The nanobody in this study covers a helical surface on Golgi SNAP receptor complex member 1 from Neoptera, where exposed hydrophobic side chains lie among acidic and basic ones. The structures and every effect on binding described here are a model's predictions, presumably reasonable guesses, and none has been measured.

The target, possibly one domain of the protein: MTDVVDLRKQARHLENEIDAKLVAFSKLGINTSARHVNADEIPLLDEEQVFENMASEIETLLSKLLFINERMSELQPNGAAMLHTMQRHKEILKDYKLEFNKIRNNFIARKDREDLLGSVRKEIE

The starting nanobody: QVQLVETGGGLVQPGGSLRLSCTASGFSFRFRLLTWYRQAPGKQRELVAVIVSSNGNTNYTDSVRGRFTISRDNTKNMVYLQMNSLKPEDTAVYYCNVFGSDSWGQGTQVTVSS

The predicted pose of the binder on its target:
Amino acid sequence: MTDVVDLRKQARHLENEIDAKLVAFSKLGINTSARHVNADEIPLLDEEQVFENMASEIETLLSKLLFINERMSELQPNGAAMLHTMQRHKEILKDYKLEFNKIRNNFIARKDREDLLGSVRKEIE
Amino acid sequence: QVQLVETGGGLVQPGGSLRLSCTASGFSFRFRLLTWYRQAPGKQRELVAVIVSSNGNTNYTDSVRGRFTISRDNTKNMVYLQMNSLKPEDTAVYYCNVFGSDSWGQGTQVTVSS
Repeated sequence: MTDVVDLRKQARHLENEIDAKLVAFSKLGINTSARHVNADEIPLLDEEQVFENMASEIETLLSKLLFINERMSELQPNGAAMLHTMQRHKEILKDYKLEFNKIRNNFIARKDREDLLGSVRKEIE
Repeated sequence: QVQLVETGGGLVQPGGSLRLSCTASGFSFRFRLLTWYRQAPGKQRELVAVIVSSNGNTNYTDSVRGRFTISRDNTKNMVYLQMNSLKPEDTAVYYCNVFGSDSWGQGTQVTVSS
């Protein structure tokens, strides 16, 4: 039998894991931007593939946290303190999704600029 | 602006099956959490299922686990919900969504009654 105490414990564990992976994910974006400065080192086989793998991992964790929060809501206790706790978990998940989206959107925007530059080169002929 | 269209609802007897479909325009499902929610009369909208578009991992609420299957086709920009062994308690308007989006479609009505 899973109760609210167990679910909160699982939520905190997932939140800590997501936080650590978002830090790593944001560092990938920064390192990618600085890569041309150190051209004699090839850090990754496929920058886009590493990005996609990290994004997929974070999305899986966000999915798990979403369901833990839903289960906690279904077991809603009588009391203002527990309602406040539930609101906090929902806000944390929302904040992680926003941060994930920011990092993803920055990568996509850079990719679009690279595609535009490729199109300009092609038209020089 | 995400625009979502749900189809496939209908009237079905207990024990029956339905397959819901959802498509989006102006927006790729890549790197998204694709979800189904439902809202029964007089109740709040509740999460039913999720799929991670990039790797296909799924999760379900306990009330539908083993009976419902979420799937997606990224090339067609579609998400699906196969609903088997339907019960009267499954009667609701079903909505697809992308997690974190405020944009909702009109939904599709599923009615399970004898």

Numbering runs sequentially along each chain, without an antibody scheme. Each step makes one or two swaps in the template, the best nanobody so far, and is compared with it.

## Step 1: Serine at 52

What does V52S do in CDR2? Its predicted effect is strongly negative. The binder's Val52 rests against the target's Glu59, and with serine the model finds no reliable docking. A small polar side chain probably cannot replace valine's branched, nonpolar bulk.

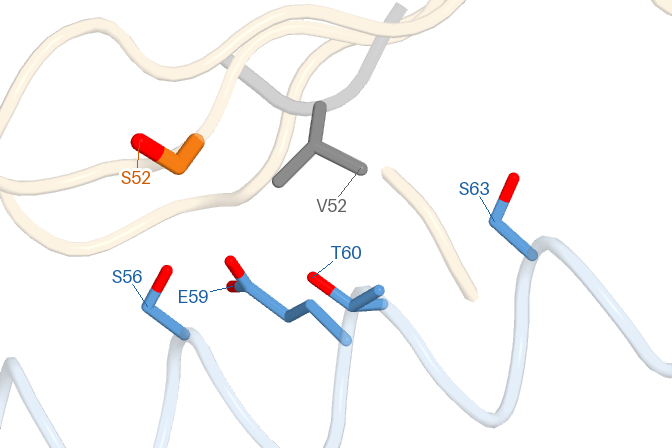
V52S near target Ser56, Glu59 and Thr60, with the old side chain in gray, the new in orange and the target in blue. In every panel, a dashed line is a polar contact in that particular model; the text follows the consensus of the predictions, so the two can differ.

## Step 2: Tyrosine at 50

How does V50Y, also in CDR2, fare? It ranks far lower. Val50 meets the target's Phe67, which might seem a natural partner for another ring. Yet the complex becomes uncertain, suggesting too little room for tyrosine.

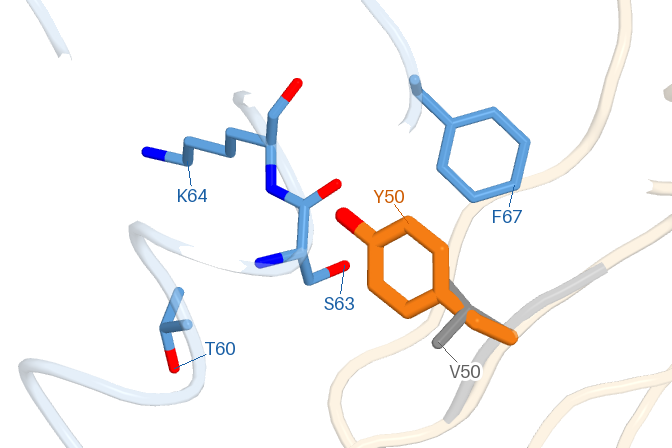
V50Y overlaid on the template's pose, near target Ser63, Lys64 and Phe67.

## Step 3: Two CDR2 positions

What about S54N/N59W? The pair is expected to hurt badly. The binder's Ser54 hydrogen-bonds to target Ser56 and Glu59, while its Asn59 lies against target Phe67. Both replacements are larger, and either could explain why no convincing arrangement emerges.

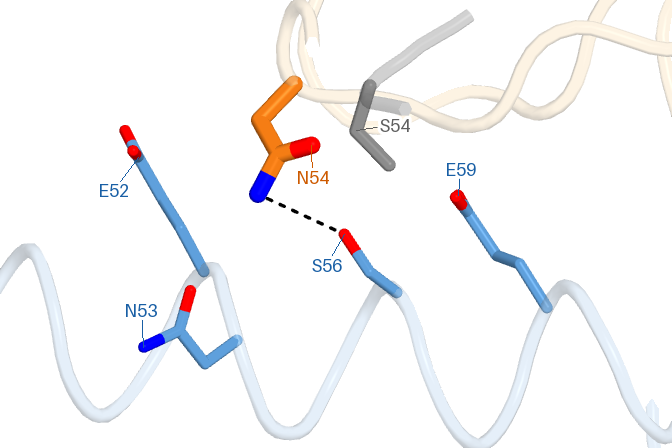
S54N near target Ser56 and Glu59.

## Step 4: Arginine at 52

How does V52R compare? It ranks far below the template. Arginine could in principle pair with the target's Glu59, but the model cannot settle on a complex. With serine also failing, this spot seems to suit a compact hydrophobic residue.

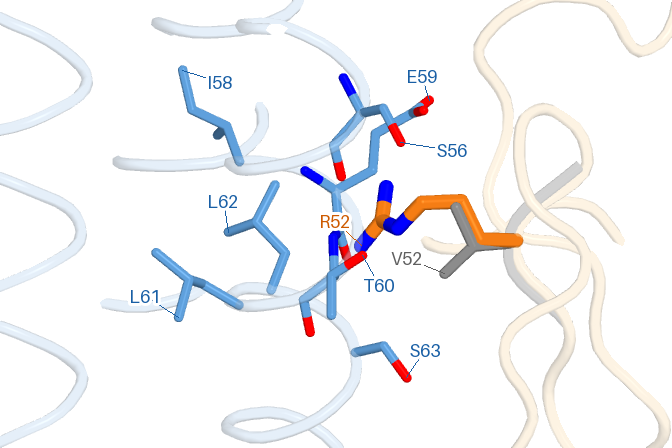
V52R overlaid on the template's pose, near target Glu59, Thr60 and Ser63.

## Step 5: Lysine and tyrosine in CDR1

What happens with R30K/F31Y? The predicted effect is about neutral, so the template stays. Lys30 keeps arginine's salt bridge to target Glu52. Like phenylalanine, Tyr31 touches target Glu52 and Arg104, but it trades Ala55 for Phe51 and adds hydrogen bonds to Glu52 and, through backbone, Arg104. These extra bonds bring no evident net gain.

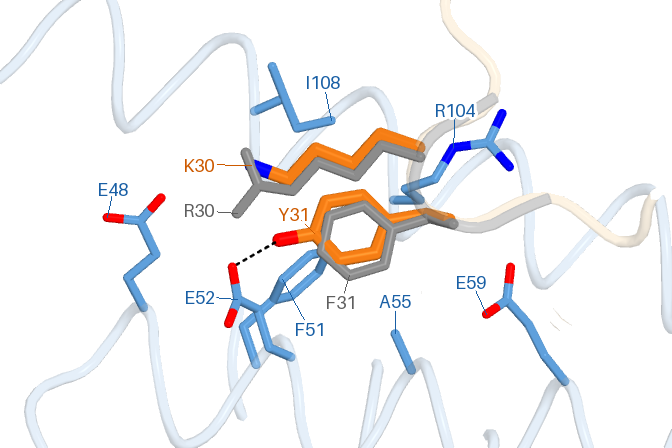
R30K/F31Y near target Phe51, Glu52, Ala55 and Arg104.

## Step 6: Histidine at 99

What does F99H do in CDR3? It is expected to hurt severely. Phe99 sits against the target's Leu66, Leu93 and Lys97, and with histidine the docking becomes doubtful. The smaller, more polar ring is probably a poor match for two leucines and a lysine's hydrocarbon stem.

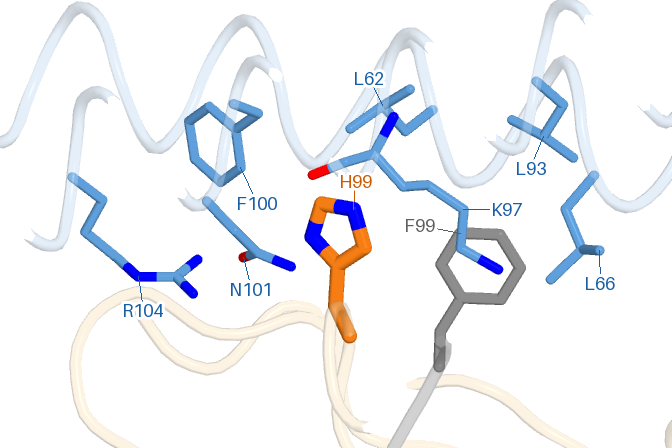
F99H near target Leu66, Leu93 and Lys97.

## Step 7: Isoleucine and tyrosine

And L33I/F99Y, spanning CDR1 and CDR3? This variant ranks higher and becomes the template. Ile33 keeps leucine's contacts with target Leu62 and Ser63 but lets go of Glu59, as does the binder's Ser54. Tyr99 retains phenylalanine's partners. Both swaps preserve nonpolar bulk, though the contacts neither explain the gain nor show which deserves credit.

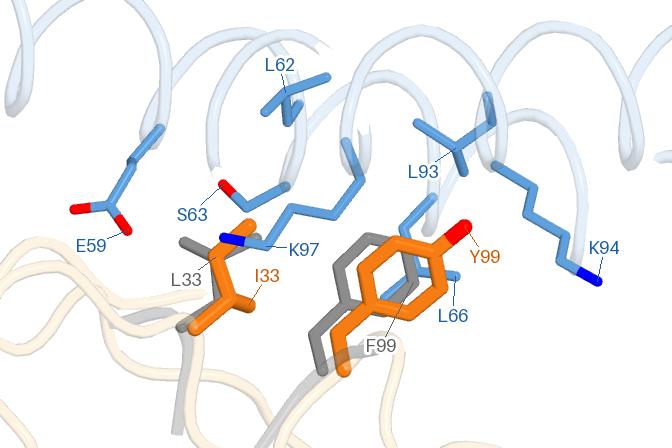
L33I/F99Y near target Leu62, Ser63, Leu66, Leu93 and Lys97.

## Step 8: Serine at 30

What comes of R30S in CDR1? The predicted effect is positive, and the swap is carried forward. The salt bridge to target Glu52 disappears, and Ser30 only grazes target Arg104. Meanwhile, the binder's Tyr99 gains a hydrogen bond to the backbone of target Lys94. The bridge appears dispensable, and the shorter side chain may let the nanobody settle differently.

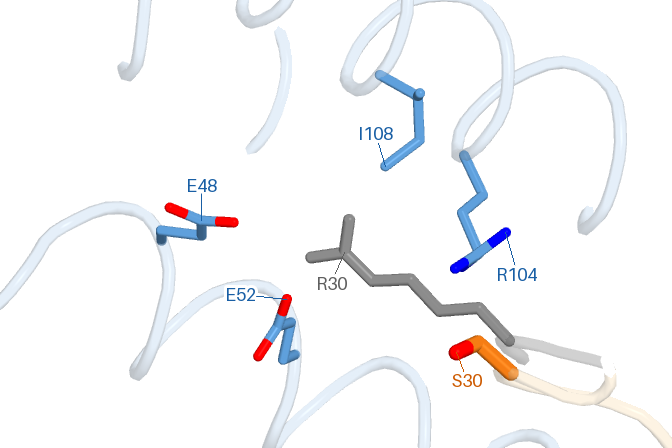
R30S near target Glu52 and Arg104.

## Step 9: Lysine and glycine

How does I33K/S54G perform? It ranks much lower, with no dependable placement on the target. Lysine brings a charge to where Ile33 meets target Leu62 and Ser63, and glycine removes the hydroxyl from a residue that bonds to target Ser56. Either could be costly.

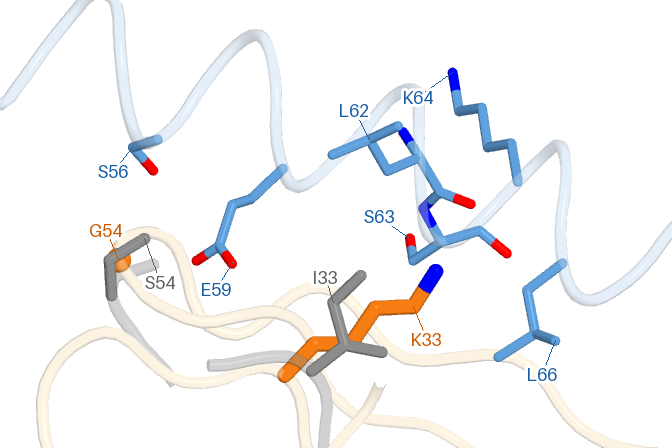
I33K/S54G overlaid on the template's pose, near target Ser56, Leu62 and Ser63.

## Step 10: Two glutamines

What is the effect of F31Q/V52Q? The prediction is sharply negative. Flexible polar side chains replace Phe31, which covers target Glu52, Ala55 and Arg104, and Val52, which touches Glu59. The binding mode is left unresolved, and earlier results suggest that losing Val52 could be enough.

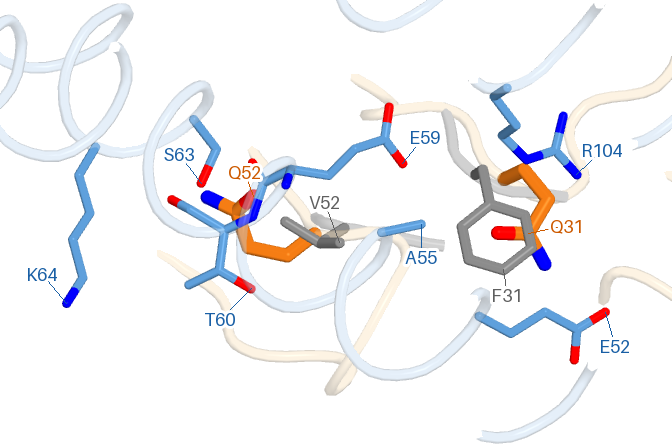
F31Q/V52Q overlaid on the template's pose, near target Glu52, Ala55, Glu59 and Arg104.

## Step 11: Histidine and leucine

Where does F31H/N55L land? It ranks far lower, and the model is unsure where it sits. Histidine offers target Ala55 and its neighbors a smaller, more polar ring. In CDR2, leucine cannot reproduce Asn55's side-chain hydrogen bonding, and that residue's partner is target Thr60. The two effects cannot be separated.

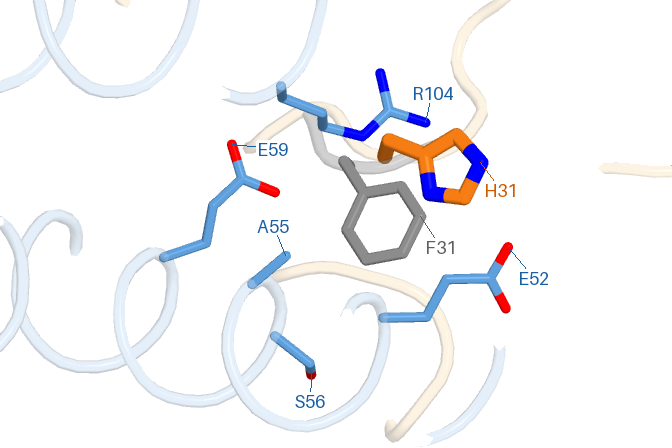
F31H overlaid on the template's pose, near target Glu52, Ala55 and Arg104.

## Step 12: Leucine and isoleucine

What about I33L/Y99I? This pair is expected to hurt a great deal, and no trustworthy complex forms. Leu33 already fitted beside target Leu62 in the starting design, so suspicion falls on Ile99. It lacks both the ring that covers target Leu66 and Leu93 and the hydroxyl that can reach Lys94's backbone.

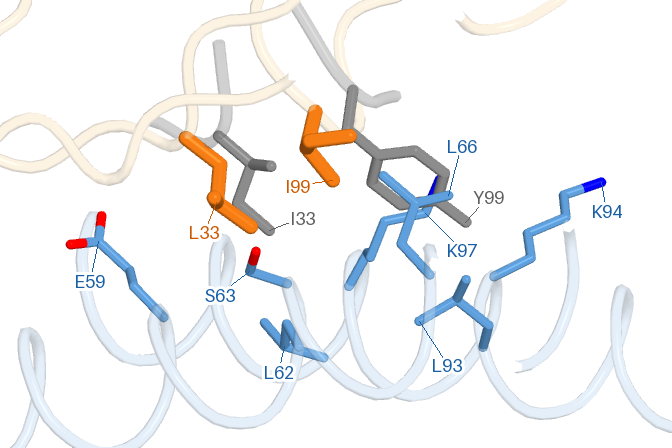
I33L/Y99I near target Leu62, Leu66, Leu93 and Lys94.

## Step 13: Leucine and tyrosine

How does F31L/N59Y do? The predicted effect is heavily negative, leaving the docking uncertain. Leucine may cover target Glu52, Ala55 and Arg104 less well than Phe31 does. Alternatively, tyrosine may crowd target Phe67, as tryptophan might have at the same position.

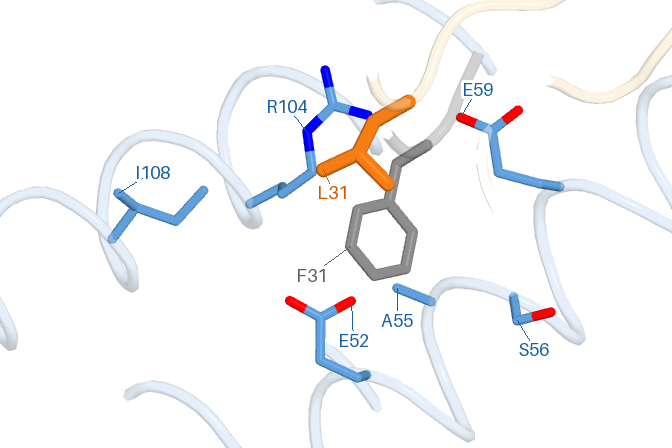
F31L near target Glu52, Ala55 and Arg104.

## Step 14: Lysine at 99

What does Y99K bring? It ranks far beneath the template and yields no credible complex. The swap would put a positive charge by the target's Leu66, Leu93 and Lys97. Together with histidine and isoleucine, it points to a need for a large, mostly nonpolar ring.

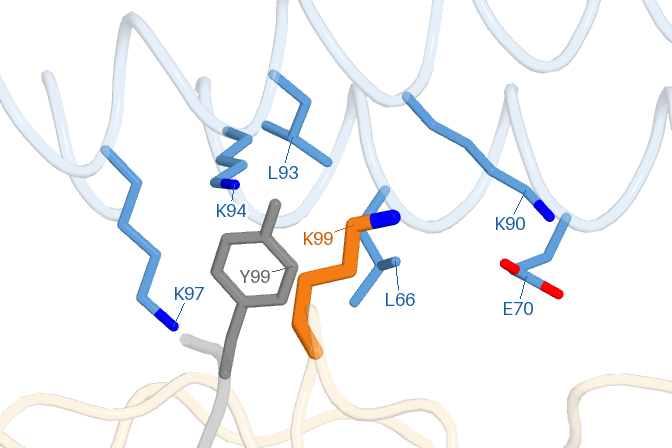
Y99K near target Leu66, Leu93, Lys94 and Lys97.

## Step 15: Tryptophan and arginine

And V50W/S54R in CDR2? The pair is expected to hurt greatly. Val50 by target Phe67 and Ser54 by target Ser56 both give way to much larger residues, and the model loses a definite fit. Crowding at 50 would echo the tyrosine result, though arginine may contribute.

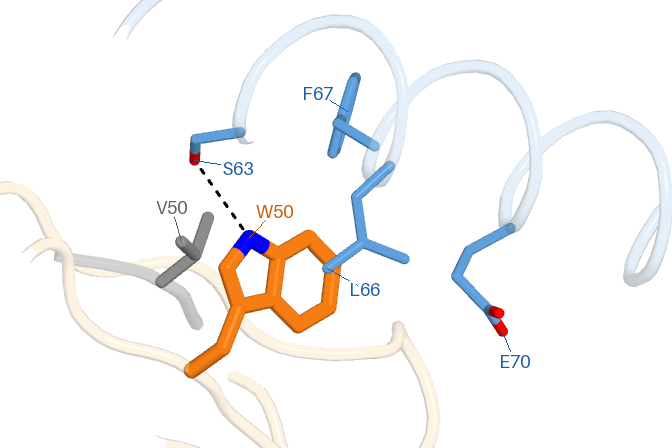
V50W near target Ser63, Leu66 and Phe67.

## Step 16: Glutamate and isoleucine

What happens with R32E/V50I? It ranks higher and becomes the template. In CDR1, Glu32 keeps the backbone hydrogen bond to target Glu59 and adds a salt bridge to target Lys97. It also replaces an arginine that started out near the target's like-charged Arg104. Ile50, one carbon larger than valine, reaches target Leu66 as well as Phe67. Elsewhere, the binder's Phe31 gains contact with target Glu59, and its Asn57 stops resting against Thr60. Better charge matching and fuller packing are both plausible causes.

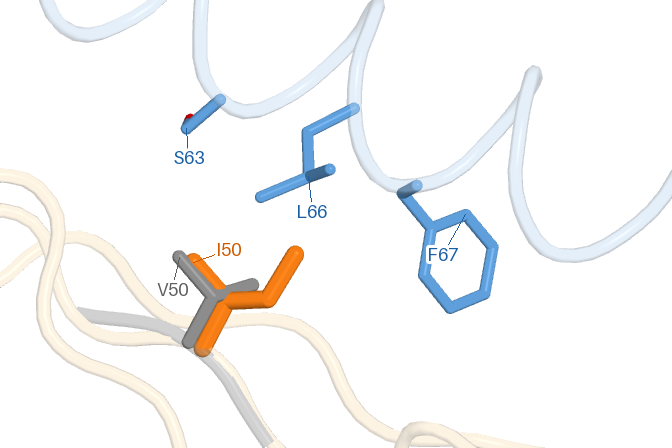
V50I near target Ser63, Leu66 and Phe67.

## What this target wants

The best design carries R30S/R32E/L33I/V50I/F99Y. It ranks far above the start, and its predicted interface is confident.

Its sequence: QVQLVETGGGLVQPGGSLRLSCTASGFSFSFEILTWYRQAPGKQRELVAIIVSSNGNTNYTDSVRGRFTISRDNTKNMVYLQMNSLKPEDTAVYYCNVYGSDSWGQGTQVTVSS

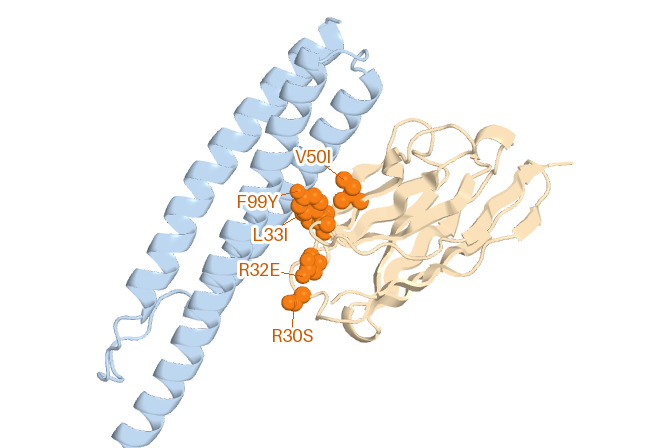
The final complex, with the target in pale blue, the binder in pale orange and the changed side chains as orange spheres.

The predictions favor phenylalanine or tyrosine at binder position 99, over target Leu66 and Leu93, and at 31, by target Glu52 and Arg104. The evidence at 31 comes only from paired swaps. Between these rings and target Phe67, they favor branched hydrophobic residues: Ile33 by target Leu62, Ile50 by Leu66 and Phe67, and Val52 by Glu59. The framework's Leu47 and Tyr37 extend the interface to target Glu70.

Among polar positions, the predictions favor a small serine at 30 and are consistent with glutamate at 32, facing target Lys97. The binder's Ser54, Asn55 and Asn57 hydrogen-bond to target Ser56 and Thr60 and seem worth keeping.

The clearest things to avoid are a polar or charged residue at 52, histidine or lysine at 99, and a bulky ring at 50. Large rings at 59 and lysine at 33 are also suspect, though each was tried only alongside another swap.